Mutations in a minibinder against a bacterial B12-binding domain-containing protein

The binder, 65 residues long, covered a mostly helical surface of this bacterial B12-binding domain-containing protein: a hydrophobic patch bordered by threonines and charged side chains. All structures and binding effects here were computational estimates and would need testing by experiment.

Target: MAGKGMGIKVLVSMIGLDSHTTGAKVVSSLLRDAGFEVVYLGINQTPAMIVNAAIDEDVDVIGISCHASNFSLIEELLDLVKKRGLTDVPVVCGGNIPPKQIADLAANGVAKVFPPGTSGDAIIEYLAANARRAKAADGEQPARDQPGRVR

Starting binder: PLREPRNEREEDRFLERALAWLRRNRERLRAGSAEARREYAREFGVEDGEFARYVLDTYVSYIRP

Backbone model:
């Protein structure tokens, strides 16, 4: 996977009062090893703070490590992403997310949810193929060939 | 060397050191090397060190194919 993320900037953050940082830090290390530039925000991040950082850093992906109680904050984040004109920047989520909420997150506009057990290689491959920058460089219409975008 | 971090600053330093070691030993860990796991335990104090063990298990979970 080395070099797969070259030229792609990924924001990684928890949201709200979630203090579970180890998984996000491990994923950030794996992304950096694959060539992604990682903007790690950490804990105590509101949706507004995340969107402001995404704009300021001109990121190609917004990655949120979240747990079951954070769904309403993710909805607020998605609304702000749309309101601030970042609809070409996919929002992805990972962490301990109940299966019931995976469908809800996808229905609200999360581009991908990485359930527990998802490998680092699978995360890297998805981000490399679907980041804002990768879609433009690929020239293909990923939405047409990606059934998982809706389900 | 830090054995069990007690606050966010100590956790960050511990993670920095642990992740550097885990990265250097990635292929051994991916191959399931018991010796690599024992070396990690010795280096980072995993006896009752719940944080050190959690970091190792988390890293290994992500590097599996």
């Amino acid at each position: 996977m080395a070099g797969k993320g070259m030229g792609i900037k990924v924001l990684v953050s928890m949201i709200g009062l979630d203090s579970h940082t180890t998984g996000a830090k491990v994923v950030s290390s794996l992304l950096r090893d694959a060539g992604f530039e990682v903007v790690y925000l950490g804990i105590n991040q509101t949706p507004a703070m995340i969107v402001n950082a995404a704009i300021d850093e001109d990121v190609d992906v917004i990655g949120i490590s979240c747990h079951a109680s954070n769904f309403s904050l993710i909805e607020e984040l998605l609304d702000l992403v749309k309101k601030r004109g970042l609809t070409d920047v996919p929002v992805v989520c990972g962490g301990n997310i109940p299966p019931k909420q995976i469908a809800d997150l996808a229905a609200n506009g999360v581009a991908k949810v990485f359930p527990p057990g998802t490998s680092g290689d699978a995360i890297i491959e998805y981000l490399a193929a679907n980041a804002r920058r990768a879609k433009a460089a690929d020239g293909e219409q990923p939405a047409r060939d990606q059934p998982g975008r809706v389900r | 060397p830090l054995r069990e971090p007690r606050n966010e600053r100590e956790e960050d330093r511990f993670l920095e050191r642990a992740l550097a070691w885990l990265r250097r030993n990635r292929e051994r860990l991916r191959a399931g090397s018991a010796e690599a796991r024992r070396e990690y335990a010795r280096e980072f104090g995993v006896e009752d060190g719940e944080f050190a063990r959690y970091v190792l298990d988390t890293y290994v979970s992500y590097i599996r194919p």

The binder's first helix formed salt bridges from Asp12, Arg23 and Arg30 to target Lys25, Asp33 and Asp121, respectively. Its third helix lay across target Thr22, Val26 and Leu30. Each mutant was built from, and compared with, the incumbent, the best design up to that point. All mutations were in the binder.

1. A52V underperformed the starting design in silico. Ala52, in the third helix, had no persistent target contact, and the mutant could not be placed reliably. The branched valine may have disturbed the helix, but the contacts offered no explanation.

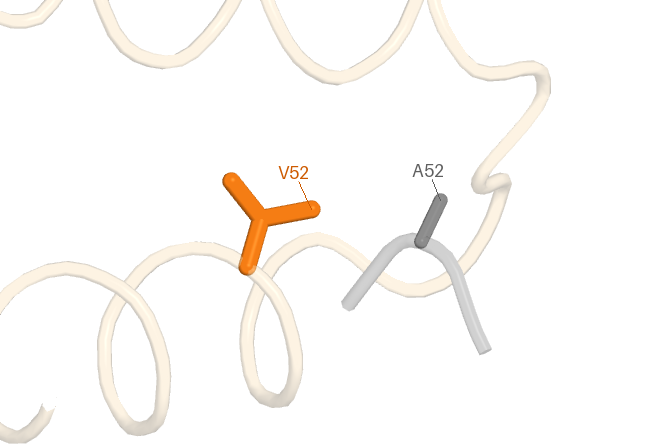
A52V overlaid on the earlier pose, with the old side chain gray and the new orange; target residues, blue in close-ups, are too distant to appear. Only one of the repeated predictions is pictured each time, with dashes for its possible hydrogen bonds; a bond that most other predictions lack is treated as absent in the text.

2. V55T had an essentially neutral predicted effect, so the incumbent stayed. Valine and threonine both only grazed target Thr22. They share a shape, and this marginal third-helix site apparently tolerated a hydroxyl in place of a methyl.

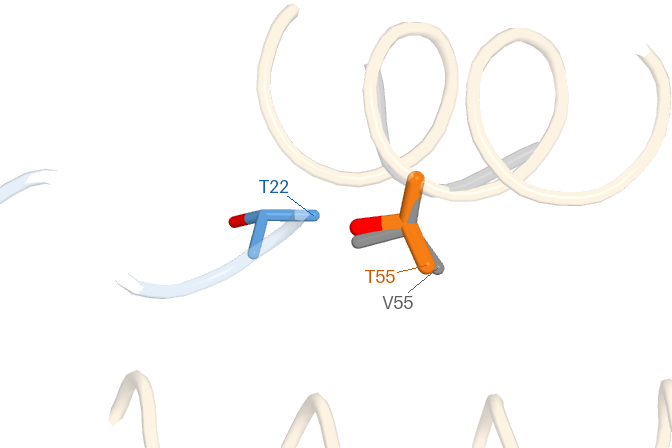
V55T beside target Thr22.

3. L19A with F51H underperformed in silico. Binder Leu19 had rested against target Val26, and Phe51 had brushed Thr22; the mutant's pose was uncertain. Shortening one side chain and making the other more polar probably thinned the hydrophobic face, though their effects could not be separated.

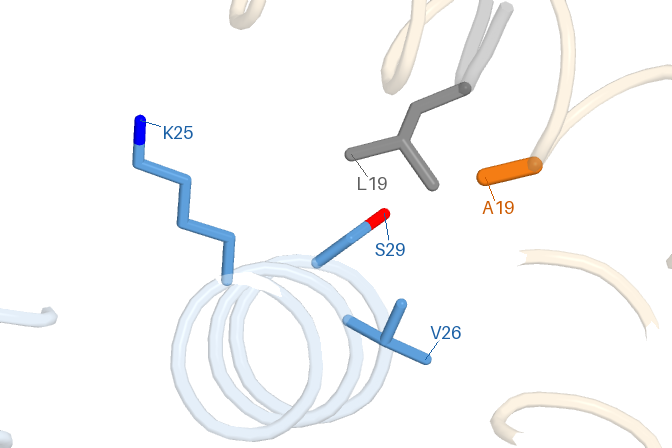
L19A with target Lys25, Val26 and Ser29.

4. Y54I performed on a par with the incumbent in silico and was not kept. Isoleucine lay against target Thr22 as tyrosine had, suggesting that a ring was unnecessary. Binder Glu11 gained a salt bridge to target Lys25, while binder Thr58 lost contact with Thr22.

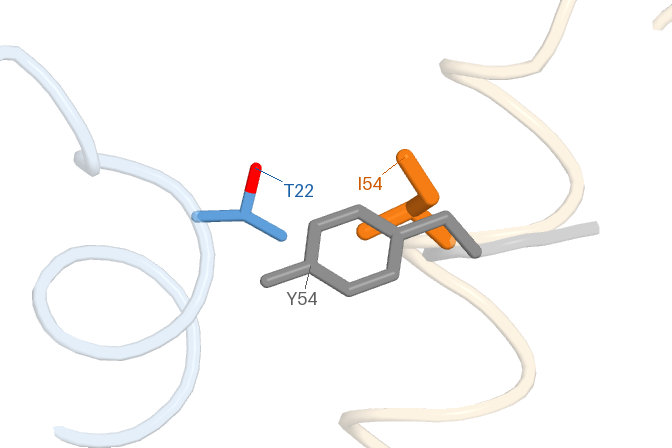
Y54I against target Thr22.

5. For I63W, the predicted effect was negative. Ile63, late in the third helix, had only skimmed target Leu30, and the mutant had no dependable placement. The indole may have been too bulky for this edge.

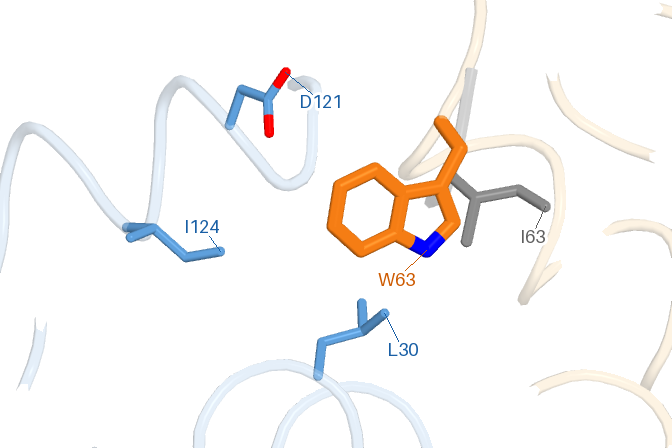
I63W near target Leu30, Asp121 and Ile124.

6. V55N underperformed in silico. Valine's light contact with target Thr22 gave way to an uncertain pose. Since threonine had been tolerated, the site may have preferred a compact, β-branched side chain to a polar amide.

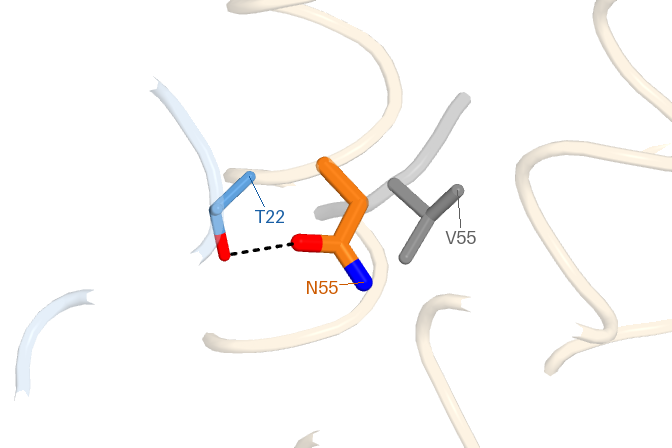
V55N beside target Thr22.

7. L15Y, Y62L and P65L together had a negative predicted effect. Binder Leu15 had leaned on target Lys25, while Pro65 made no lasting contact. Binder Tyr62 had nestled among target Val26, Val27, Leu30, Gly120 and Ile123, with a backbone-to-backbone hydrogen bond to Gly120. No reliable pose emerged. Leucine may have underfilled that hydrophobic hollow, but the other mutations could also have contributed.

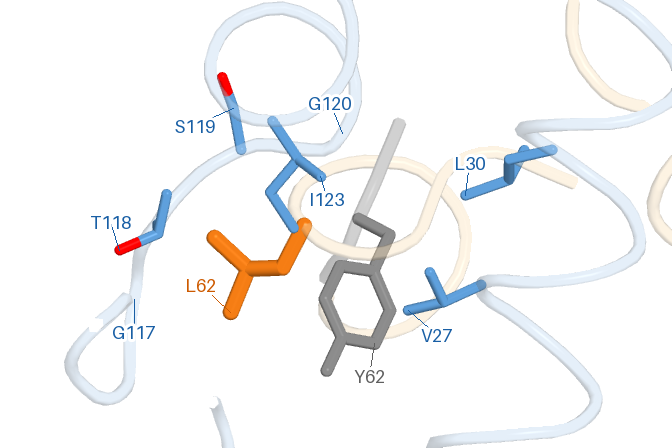
Y62L overlaid on the earlier pose, with target Val27, Leu30, Gly120 and Ile123.

8. The mutant carrying E8Q, D12S and R26N underperformed in silico. In the first helix, Asp12 had paired with target Lys25, Glu8 had grazed target Ile43, and Arg26 had brushed target Leu30 and Asp121. The new complex was poorly defined, plausibly because neutral side chains no longer complemented the target's charges.

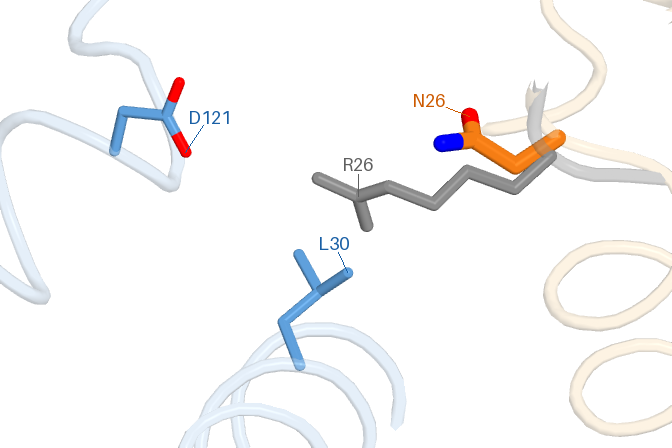
R26N overlaid on the earlier pose, near target Leu30 and Asp121.

9. With D12G and L15F, the predicted effect was negative. Both original residues had engaged target Lys25, aspartate through charge and leucine through nonpolar contact. The mutant could not be positioned with confidence. Glycine cannot form a salt bridge and tends to loosen helices, though phenylalanine's bulk may also have mattered.

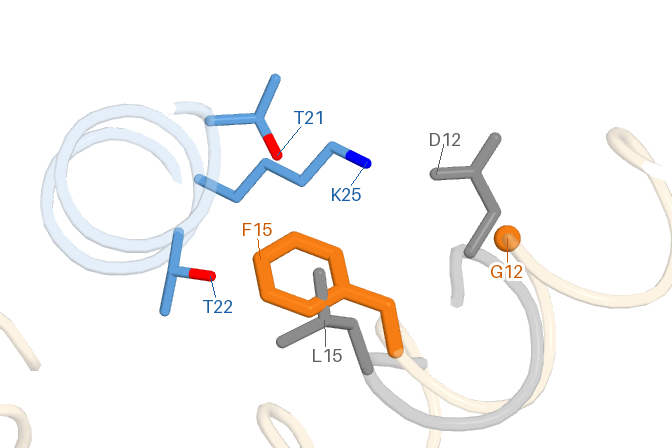
D12G and L15F overlaid on the earlier pose, with target Thr21, Thr22 and Lys25.

10. R23S plus A34E underperformed in silico. Binder Arg23 had lain against target Asp33 and formed a salt bridge with it, whereas Ala34, in the second helix, was outside the interface. The resulting pose was unreliable. Serine lacks arginine's reach and charge, making it the likelier cause.

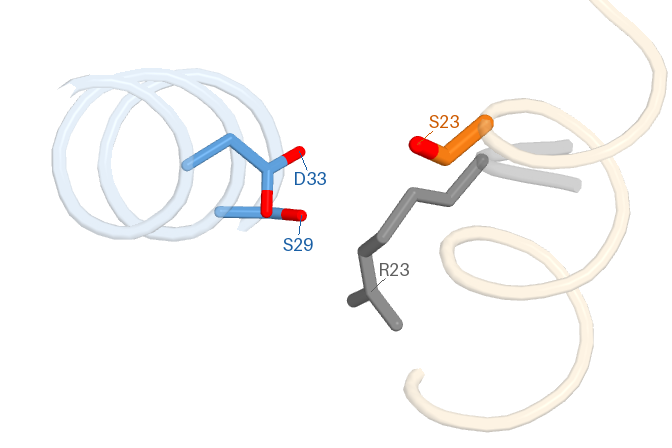
R23S overlaid on the earlier pose, with target Ser29 and Asp33.

11. Y54F with Y62F roughly matched the incumbent in silico and was not adopted. The tyrosines had contacted target Thr22 and the hollow around Val27, respectively. Their hydroxyls seemed dispensable, but the mutant's placement was too uncertain to show that the rings kept those contacts.

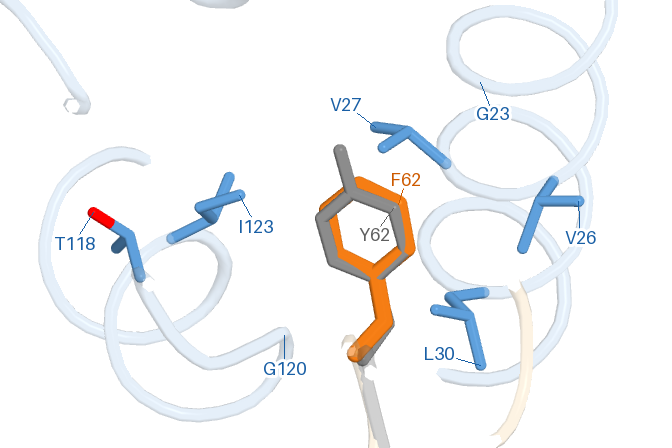
Y62F among target Val26, Val27, Leu30, Gly120 and Ile123.

12. The predicted effect of L15Q, V55H and Y59S was negative. Binder Leu15 had met target Lys25, Val55 had grazed Thr22, and Tyr59 had covered Val26 and Leu30. No trustworthy pose resulted. These more polar replacements probably suited the hydrophobic patch poorly, with no single one identifiable as the cause.

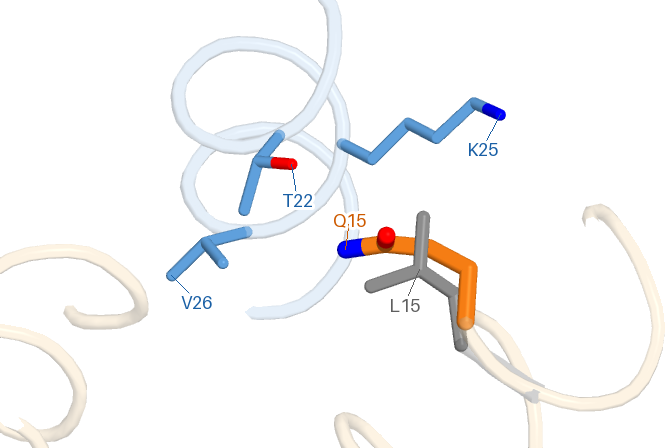
L15Q overlaid on the earlier pose, with target Thr22, Lys25 and Val26.

13. L19F with T58I outperformed the incumbent in silico by a wide margin and replaced it. Binder Phe19 kept leucine's contact with target Val26 and extended to Lys25 and Ser29. Binder Ile58 kept threonine's contacts with target Thr22 and Val26 and added Gly23. Binder Glu8 also gained a salt bridge to Lys25. The larger nonpolar side chains probably fitted the target helix more closely, and the credit belonged to the pair.

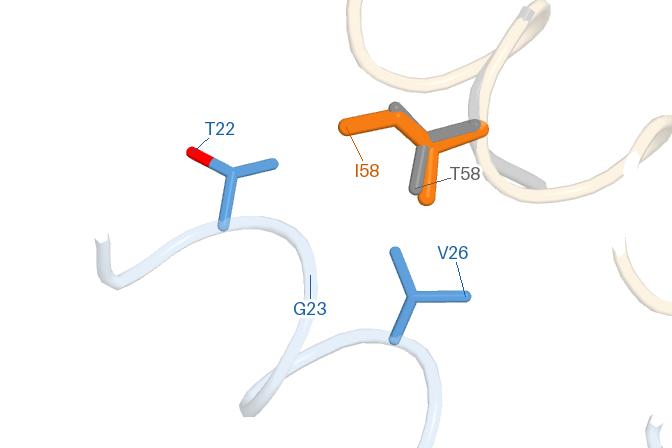
T58I against target Thr22, Gly23 and Val26.

14. A20P had a large positive predicted effect and was carried forward. Neither alanine nor proline made steady target contact. Earlier in the same helix, however, binder Glu8 settled against target Thr21, and Glu11 gained hydrogen bonds to Thr21 and Thr22. Proline often bends a helix and may have repositioned this segment.

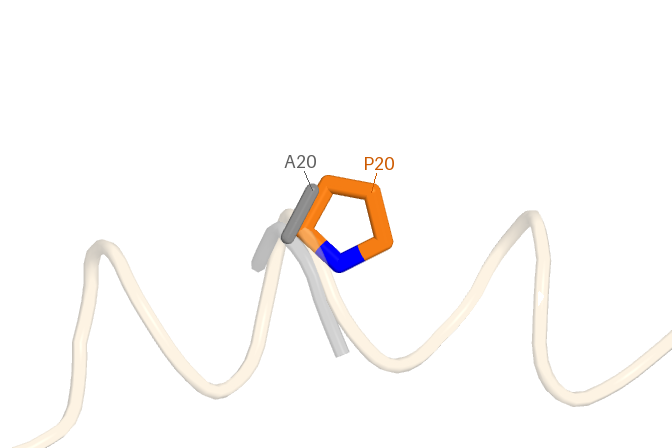
A20P, with no target residue near enough to draw.

15. F19R with R30Q underperformed badly in silico. Binder Phe19 had spanned target Lys25, Val26 and Ser29, and Arg30 had paired with target Asp121. The mutant lacked a credible pose. Placing a positive charge beside Lys25 and Val26, removing the charge facing Asp121, or both could have been responsible.

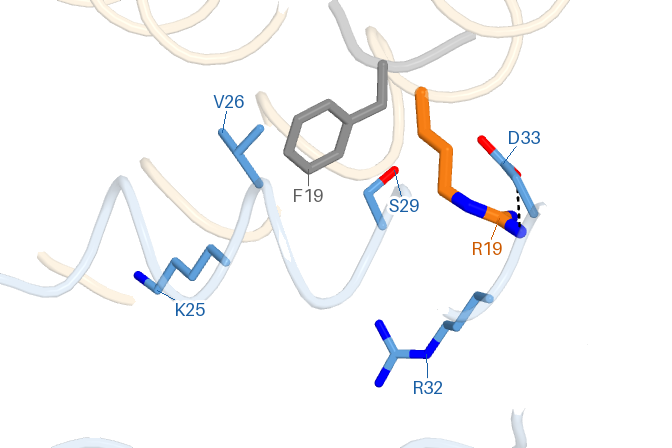
F19R with target Lys25, Val26, Ser29, Arg32 and Asp33.

16. For E11Y with Y54L, the predicted effect was strongly negative. Like glutamate, binder Tyr11 hydrogen-bonded to target Thr21 and Thr22 and lay along Lys25. It added a bond to Thr22's backbone but lost the Lys25 salt bridge. Binder Leu54 still met Thr22, while Glu8 lost contact with Thr21 and Phe51 with Thr22. Given the earlier tolerance of Y54I, the missing charge was the likelier cause, though it was not isolated.

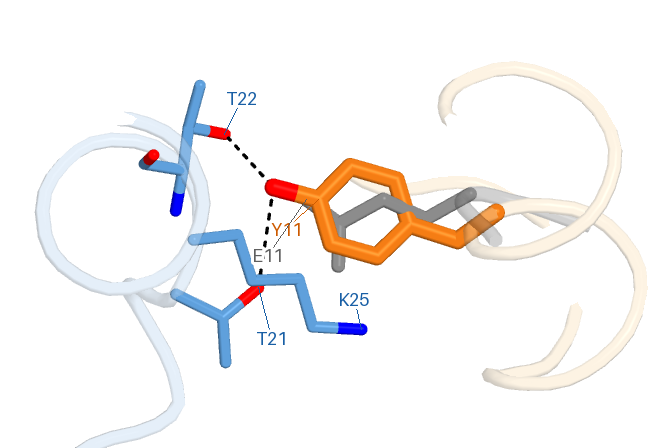
E11Y with target Thr21, Thr22 and Lys25.

17. V46A was about neutral in silico, leaving the incumbent in place. Neither residue at this second-helix position contacted the target steadily. Binder Ile58 regained contact with target Gly23, while Glu8's contact with Thr21 and Glu11's hydrogen bonds to Thr21 and Thr22 disappeared. Those polar contacts therefore seemed unlikely to explain A20P's whole gain.

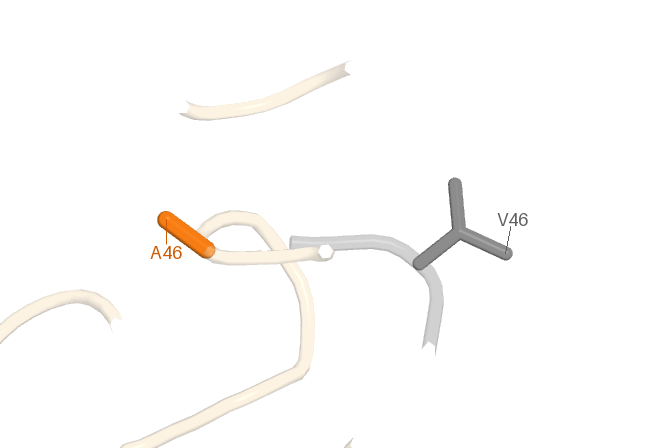
V46A with the old binder overlaid on the new pose and no target residue close enough to show.

18. E4Y, V46A and I63V together outperformed the incumbent in silico and were all kept. Binder positions 4, in a loop, and 46 stayed clear of the target, and Val63 skimmed target Leu30 as isoleucine had. Binder Arg26 lost a salt bridge to target Asp121. The contacts did not account for the gain; V46A alone had been neutral, pointing to the other mutations or the combination.

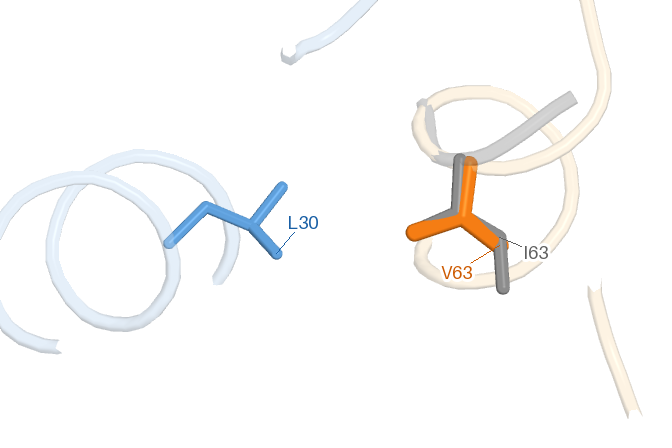
I63V beside target Leu30.

19. L2E, D48P and F51Y had a large negative predicted effect. Of the original binder residues, only Phe51 had engaged the target, at Thr22, and the mutant's pose was unresolved. A poorly accommodated hydroxyl there, or proline distorting the second helix, were possible causes; the role of L2E, in a loop, was unclear.

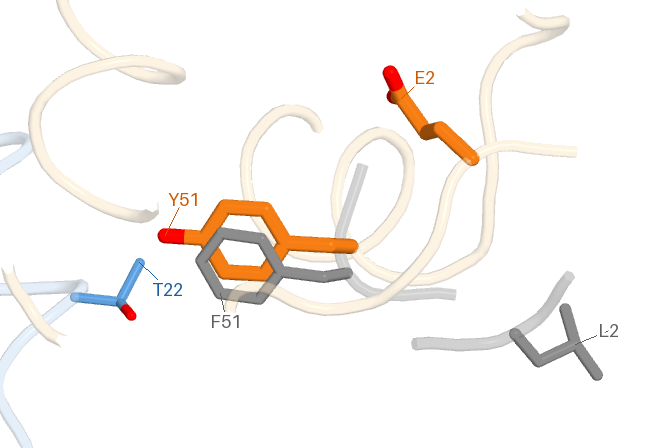
F51Y and L2E, with target Thr22.

The best design overall was mutant 18, carrying E4Y, L19F, A20P, V46A, T58I and I63V. It far outperformed the start in silico, and its interface was modelled with confidence.

Final binder: PLRYPRNEREEDRFLERAFPWLRRNRERLRAGSAEARREYAREFGAEDGEFARYVLDIYVSYVRP

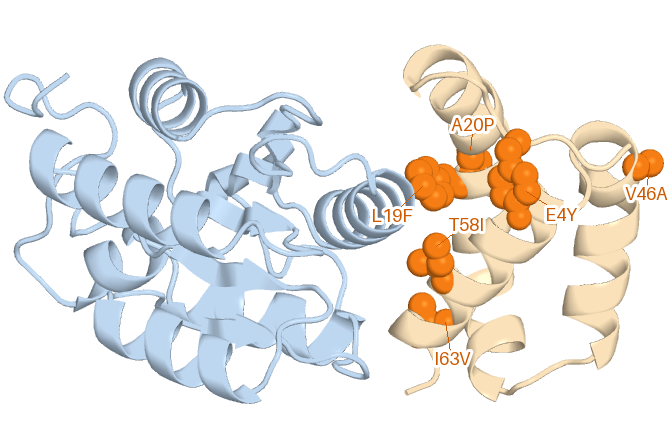
The final complex, with the target pale blue, the binder pale orange and side chains that differ from the start as orange spheres.

The predictions favored a substantial hydrophobic face over the target helix: binder Phe19 and Ile58 at target Val26, Tyr59 across Val26 and Leu30, and an aromatic residue at 62 in the hollow beside Val27, Gly120 and Ile123. Binder Phe51 and Tyr54 covered target Thr22, with isoleucine also tolerated at 54. Around this core, they favored complementary charges: binder Glu8, Glu11 and Asp12 at target Lys25, supported by Leu15, with Arg23 facing Asp33 and Arg30 facing Asp121. Proline at binder position 20 helped without contacting the target.

They disfavored tryptophan at 63, asparagine at 55 and valine at 52. Mutants that removed the charges at 11, 12, 23 or 30, or put small or polar residues into the core, also fared worse, although each carried several mutations and so gave weaker evidence about individual positions.